Side-chain replacements in a minibinder against a putative Escherichia coli transposase

The chosen site on this putative transposase from Escherichia coli posed a problem of mixed chemistry. Its strands presented backbone groups able to take hydrogen bonds, while the neighbouring helices carried nonpolar side chains interspersed with polar and charged ones. A binder had to cover such a surface without stranding polar groups away from water. All structures and effects on binding described here were predicted by computation, and none was measured.

Target sequence: MSEKVNKTSLIHDAAFRKTLKDPAAARDFLEQVLTPYQKSRCNLDTIELEPTTFVAESLRQSACDVLLSMKTNDGKDGYIYTLIEHQSSPDKFIPLRMMRYILAVMEQHIEEHKCAPVVIPVLFIMVQSGHIRIR

Starting binder, 92 residues: MEEEELEELRRQLKEFIREALRYAREEAAKPQDRENGMIPGFNVVILDADGEPLLQVFILFEDGKPAGVEVDAESEEAAEAKEKLERFLERL

Here is the predicted structure of the unmutated complex.
């Protein structure tokens, strides 16, 4: 009946990413984790899933990402850029890489819409604690 | 969460925060043609294996510059890590 923790961890990671790719589930989850300041600027009821093909090449070496669009409460276009990393495979340069990806989102948006978007980066780090129990 | 895993997590968070602040300061030193105000902050959320939040770190930017970090603990296991991170942040 029991499966190995490393296999279970991969299943949980995939389920979490699937949650973020569903706009209703992503909204509920982000409501829980964004600060009051961020929520005061963001209309989370307008979340939609966006493609990330324009940054996919730079992301193939690391964890998956999910790009969500939304409107700010003052009517501007916005994005929530999420990246999921596991504690067991840390990349200490991930903040710099995330900023590069965020710049790519901003530049794409400005080129298409001629206005600056708001971008909210979110890094999720999943802790792997179950392997200790199995041993 | 095991104490060893918690200590490693704290170390990873400190390194991540240090690099994010260094990057924010470097970007603030550049000519500010288009990005001022577009990134209000940067979130790091620590999740257990089931995807439930354990610790949240928000790095606040004001006028394109780092302005502070807020830490919110979601469990007693994370409360000690929060205190250590807050002391670390006071030294930045």

In the starting model, the binder's first strand paired with the target's backbone from P121 to V127. The loop preceding that strand lay near target M106 and V119, and the binder's first helix ran past target Q87, P95 and M99. Each design was made from, and compared with, the current lead, initially this starting binder. Replacements always refer to the binder, and target residues are identified as such.

1. D50Q with Q56K seemed to leave predicted affinity intact. In a loop, glutamine 50 rested against target H12, which the shorter aspartate had only grazed. On the second strand, lysine 56 kept the contact with target V33 and added a hydrogen bond to the backbone of target Q32. These gains brought no evident benefit, and the lead was unchanged.

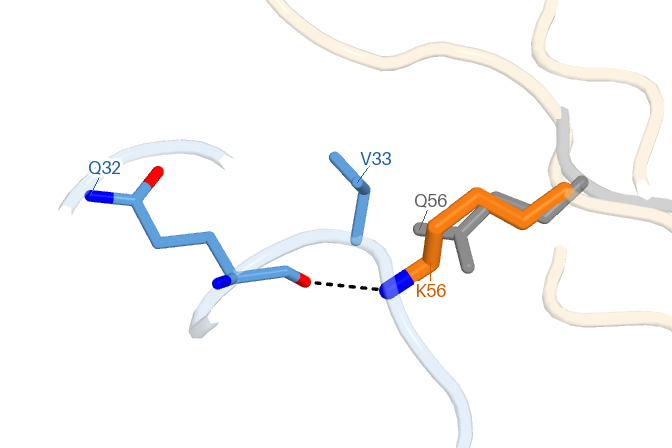
Q56K beside target Q32 and V33, with the old side chain in gray, the new one in orange and target residues in blue. Throughout, dashed lines are the polar contacts of just the one model drawn; the text counts only contacts that most of the models share.

2. According to the prediction, the E5F and N43V variant bound about as well as the current lead. In the first helix, phenylalanine 5 lay against target Q87 and H131, without the earlier backbone hydrogen bond to Q87. On the first strand, valine 43 preserved the backbone pairing but exchanged a hydrogen bond to target Q38 for contact with target L34. Nonpolar gains may have offset polar losses; neither replacement was kept.

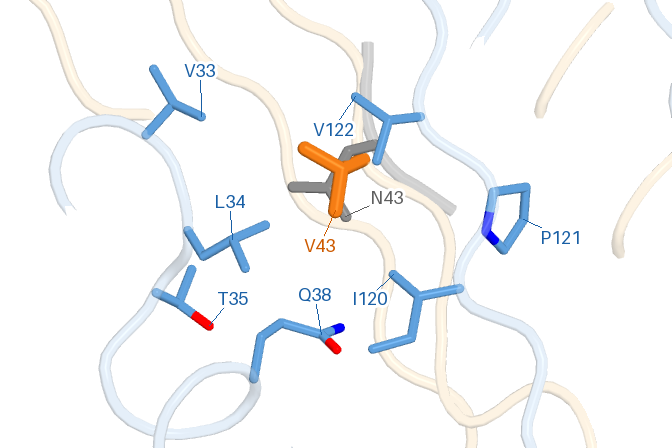
N43V among target L34, Q38, P121 and V122.

3. For I39E with L47F, the predicted outcome was, in brief, far worse. Loop residue I39 had packed against target I102, M106 and P121, and strand residue L47 against target F16, F124 and M126. The variant could not be placed reliably. A charge near nonpolar side chains is costly, and a larger ring can crowd its neighbours, but this design could not separate those possibilities.

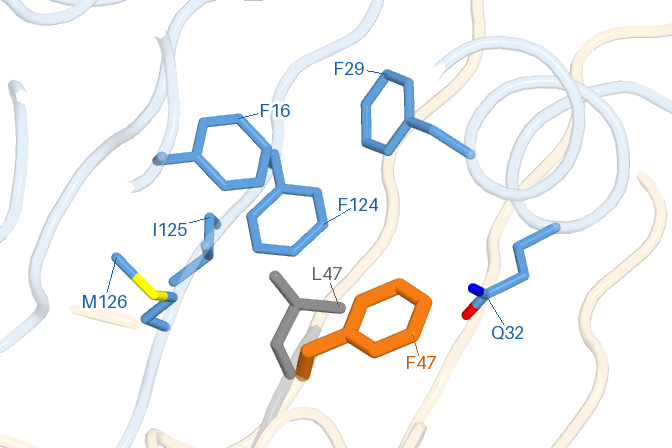
L47F near target F16, F29, F124 and M126.

4. With D72E in place, computed binding was about the same as for the current lead. Neither acid made a lasting target contact from this position on the third strand, which probably explained the indifference. The starting binder remained the lead.

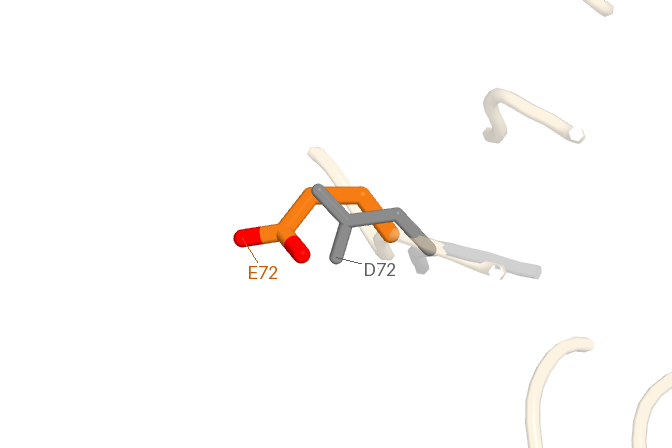
D72E, with no target residue close enough to be drawn.

5. Were the binder to take on E8P, F42P and V45L, the expected result would be a large loss of binding. Helix residue E8 had only brushed target Q87, but strand residues F42 and V45 had covered target M98 and P121, and V33 and F124, respectively. No dependable pose emerged. Proline lacks a backbone NH and could have disrupted either the helix or the strand, although the leucine could not be excluded as a cause.

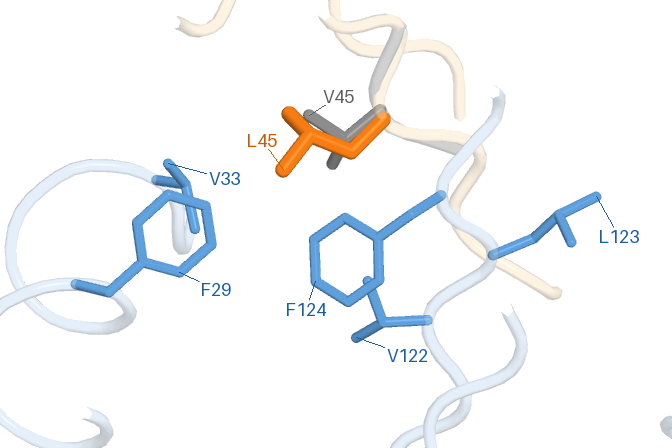
V45L near target F29, V33, V122 and F124.

6. L9K, F42L and I46L together seemed to diminish predicted affinity. Lysine 9 still met target Q87 from the helix, and leucine 46 extended its contact from target I125 to V127. Leucine 42, however, no longer reached target M98, and binder E5 lost its hydrogen bond to target Q87. Reduced coverage at position 42 was one plausible cause, and the set was discarded.

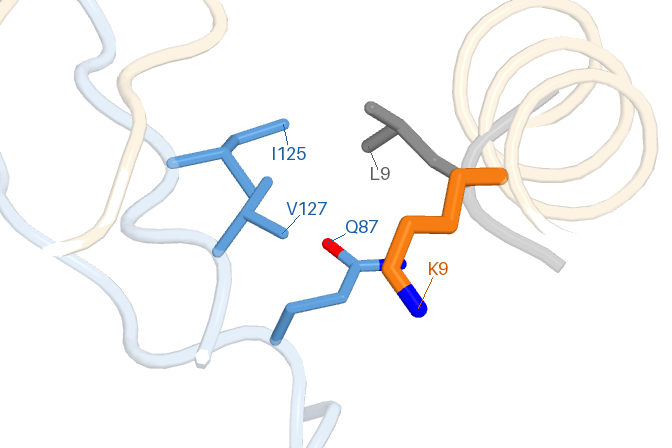
L9K beside target Q87, I125 and V127.

7. The prediction had the E2S, P40I and S75N variant binding better than the current lead. Serine 2 gave up a contact with target I132, and position 75 remained free of steady contacts. Isoleucine 40, in the loop, kept proline's packing on target V118 and I120 and added target Y37, Q38 and R41. It also formed backbone hydrogen bonds with target Q38 and V119. A newly available NH and a branched side chain made P40I the likeliest contributor, though it was never isolated. This design became the lead.

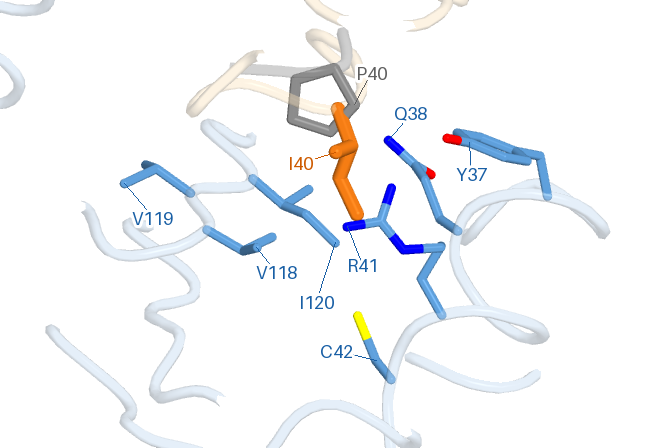
P40I among target Y37, Q38, R41, V118, V119 and I120.

8. The computed verdict on V44Q was much worse. Valine had sat in the middle of the paired strand, against target L123 and I125, and its replacement alone left no credible pose. Glutamine presumably brought a polar amide onto a nonpolar patch while sacrificing valine's preference for strand geometry.

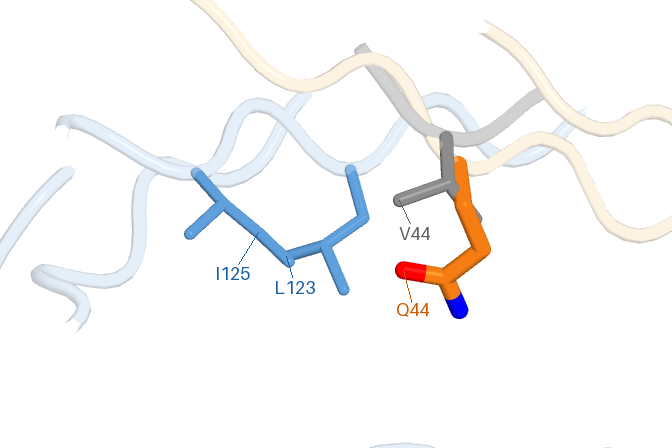
V44Q facing target L123 and I125.

9. With E8K and L47F in place, modelled binding was stronger than for the current lead. Helix position 8 shifted its contact from target P90 to Q87. Phenylalanine 47 retained leucine's packing and backbone pairing and also reached target F29, plausibly filling an aromatic pocket more completely. Credit could not be divided, but the result cast suspicion on I39E in design 3. Both replacements were carried forward.

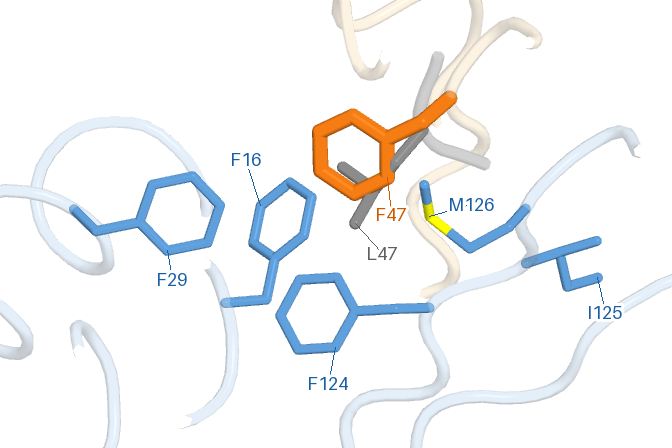
L47F among target F16, F29, F124 and M126.

10. Adopting I39E and Q56K would be expected to bring a severe loss of binding. I39 had lain against target M106 and P121, whereas Q56 scarcely met target Q32 and V33. The variant's placement was too uncertain to interpret. Since Q56K had been tolerated in design 1, the carboxylate at position 39 was the more probable cause.

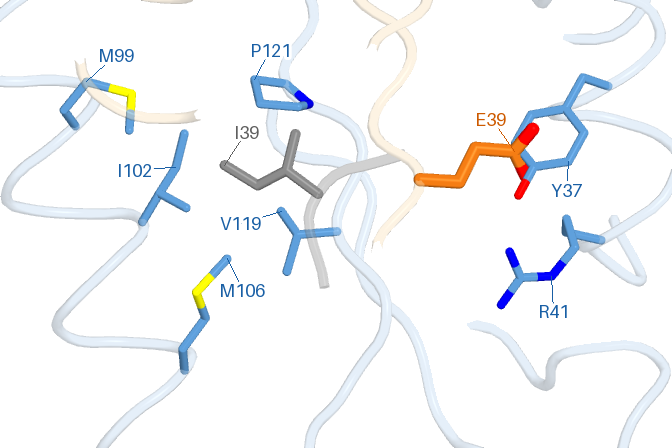
I39E near target R41, I102, M106 and P121, with the variant superimposed on the earlier design's pose.

11. G41T with F47N seemed to reduce predicted affinity sharply. Loop residue G41 had made a backbone hydrogen bond to target Q38, and F47 had occupied the pocket lined by target F16, F29, F124 and M126. No trustworthy complex resulted. A small polar asparagine would fill that pocket poorly, and threonine might have strained the loop.

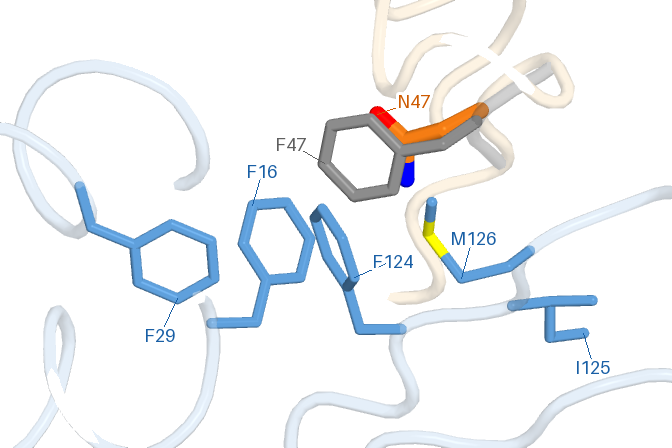
F47N near target F16, F29, F124 and M126.

12. According to the prediction, the L13D and G41S variant bound far worse than the current lead, again without a reliable pose. L13 had no steady target contact, so aspartate may have acted by destabilizing the binder's helix. Alternatively, position 41 may have needed glycine's small size or backbone freedom, which would also fit design 11.

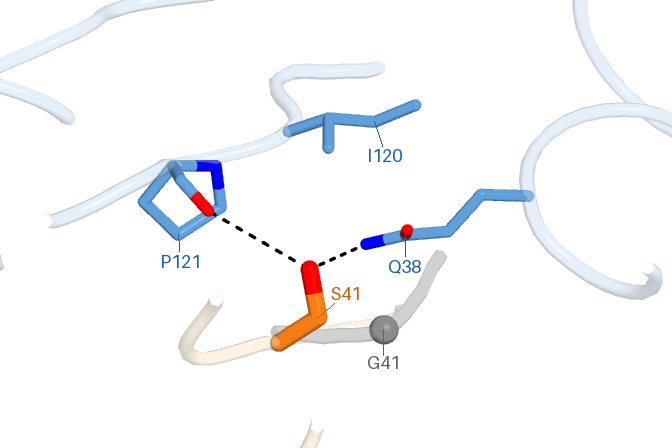
G41S beside target Q38, I120 and P121.

13. In a word, F16Y with E35D was predicted to be neutral. In the helix, tyrosine 16 kept the ring's contacts with target P95, M98 and L123 and added target M99. Loop position 35 lost a marginal approach to target I110 and A116. Conserving the ring apparently sufficed, and the lead stood.

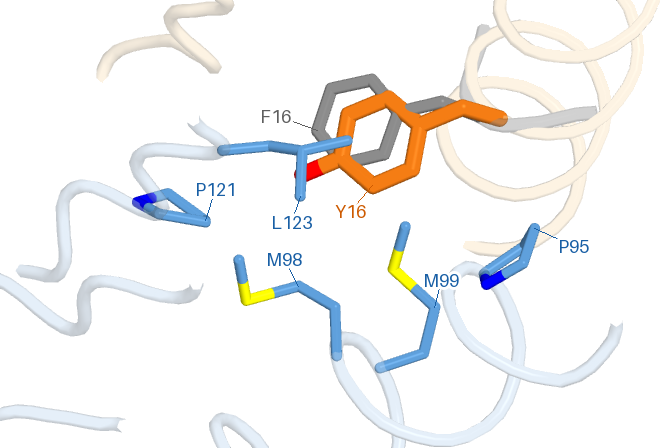
F16Y against target P95, M98, M99 and L123.

14. With Y23F alone, computed binding was stronger than for the current lead. Tyrosine had rested on target M99 and L103; phenylalanine additionally reached target I102 and M106, and binder F16 gained contact with target M99. Removing the hydroxyl probably let this helix residue settle against a surface with little to offer a polar group. The replacement was retained.

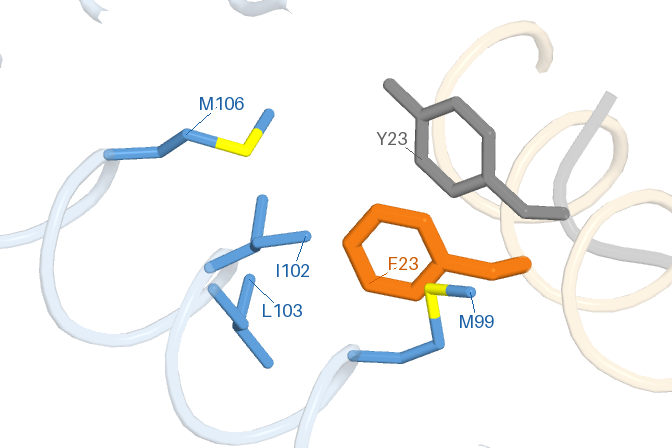
Y23F against target M99, I102, L103 and M106.

15. Were the binder to acquire E19L, the predicted result would be a loss of binding. Leucine touched target P95 and L96 from the helix just as glutamate had. Elsewhere, binder Q12 lost contact with target I125 while other contacts formed. These changes did not clearly explain the decline, and E19 stayed.

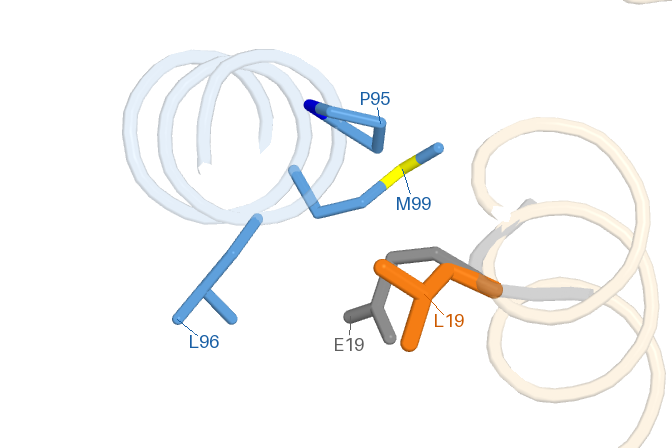
E19L beside target P95, L96 and M99.

16. E26F, I39E and I46V together seemed to weaken predicted affinity greatly. Helix position 26 made no steady target contact before or after, and valine 46 still met target I125. Glutamate 39 formed a salt bridge with target R41, where isoleucine had only skimmed target V119 and P121. The pose shifted, however, and binder F16, E19 and F23 lost contact with target M99, L96 and I102, respectively. The ion pair may have come at the expense of helix packing.

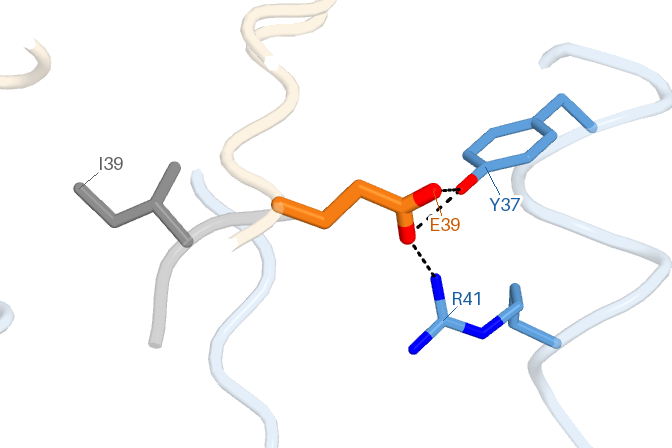
I39E near target Y37 and R41, with the earlier binder superimposed on the new pose.

Design 14 was the best overall, carrying E2S, E8K, Y23F, P40I, L47F and S75N. It was predicted to bind far better than the starting binder, with a confidently modelled interface.

Final sequence: MSEEELEKLRRQLKEFIREALRFAREEAAKPQDRENGMIIGFNVVIFDADGEPLLQVFILFEDGKPAGVEVDAENEEAAEAKEKLERFLERL

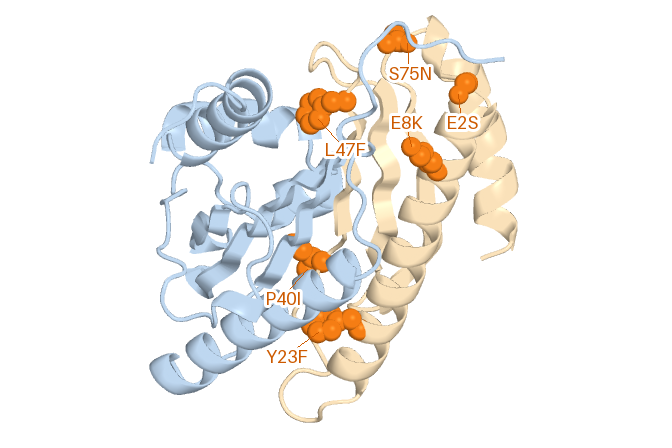
The final complex, with the target in pale blue, the binder in pale orange and side chains differing from the start as orange spheres.

The predictions favored a binder strand paired with the target's backbone from P121 to V127 and furnished with nonpolar side chains. Valine 44 covered target L123 and I125, V45 met target V33 and F124, and F47 lay against target F29, F124 and M126. In the preceding loop, M38 and I40 combined nonpolar packing with backbone bonds to target V119. On the helix, the models favored an aromatic ring at position 16, phenylalanine over tyrosine at 23, and glutamate over leucine at 19.

The clearest change to avoid was glutamine at binder position 44. Glutamate at 39, proline at 8 or 42, leucine at 42, aspartate at 13, asparagine at 47 and substitutes for glycine 41 also accompanied poorer predictions, though only in combinations. Overall, the models favored continuous backbone pairing and well-fitted nonpolar coverage, while an added peripheral hydrogen bond or salt bridge was no assurance of improvement.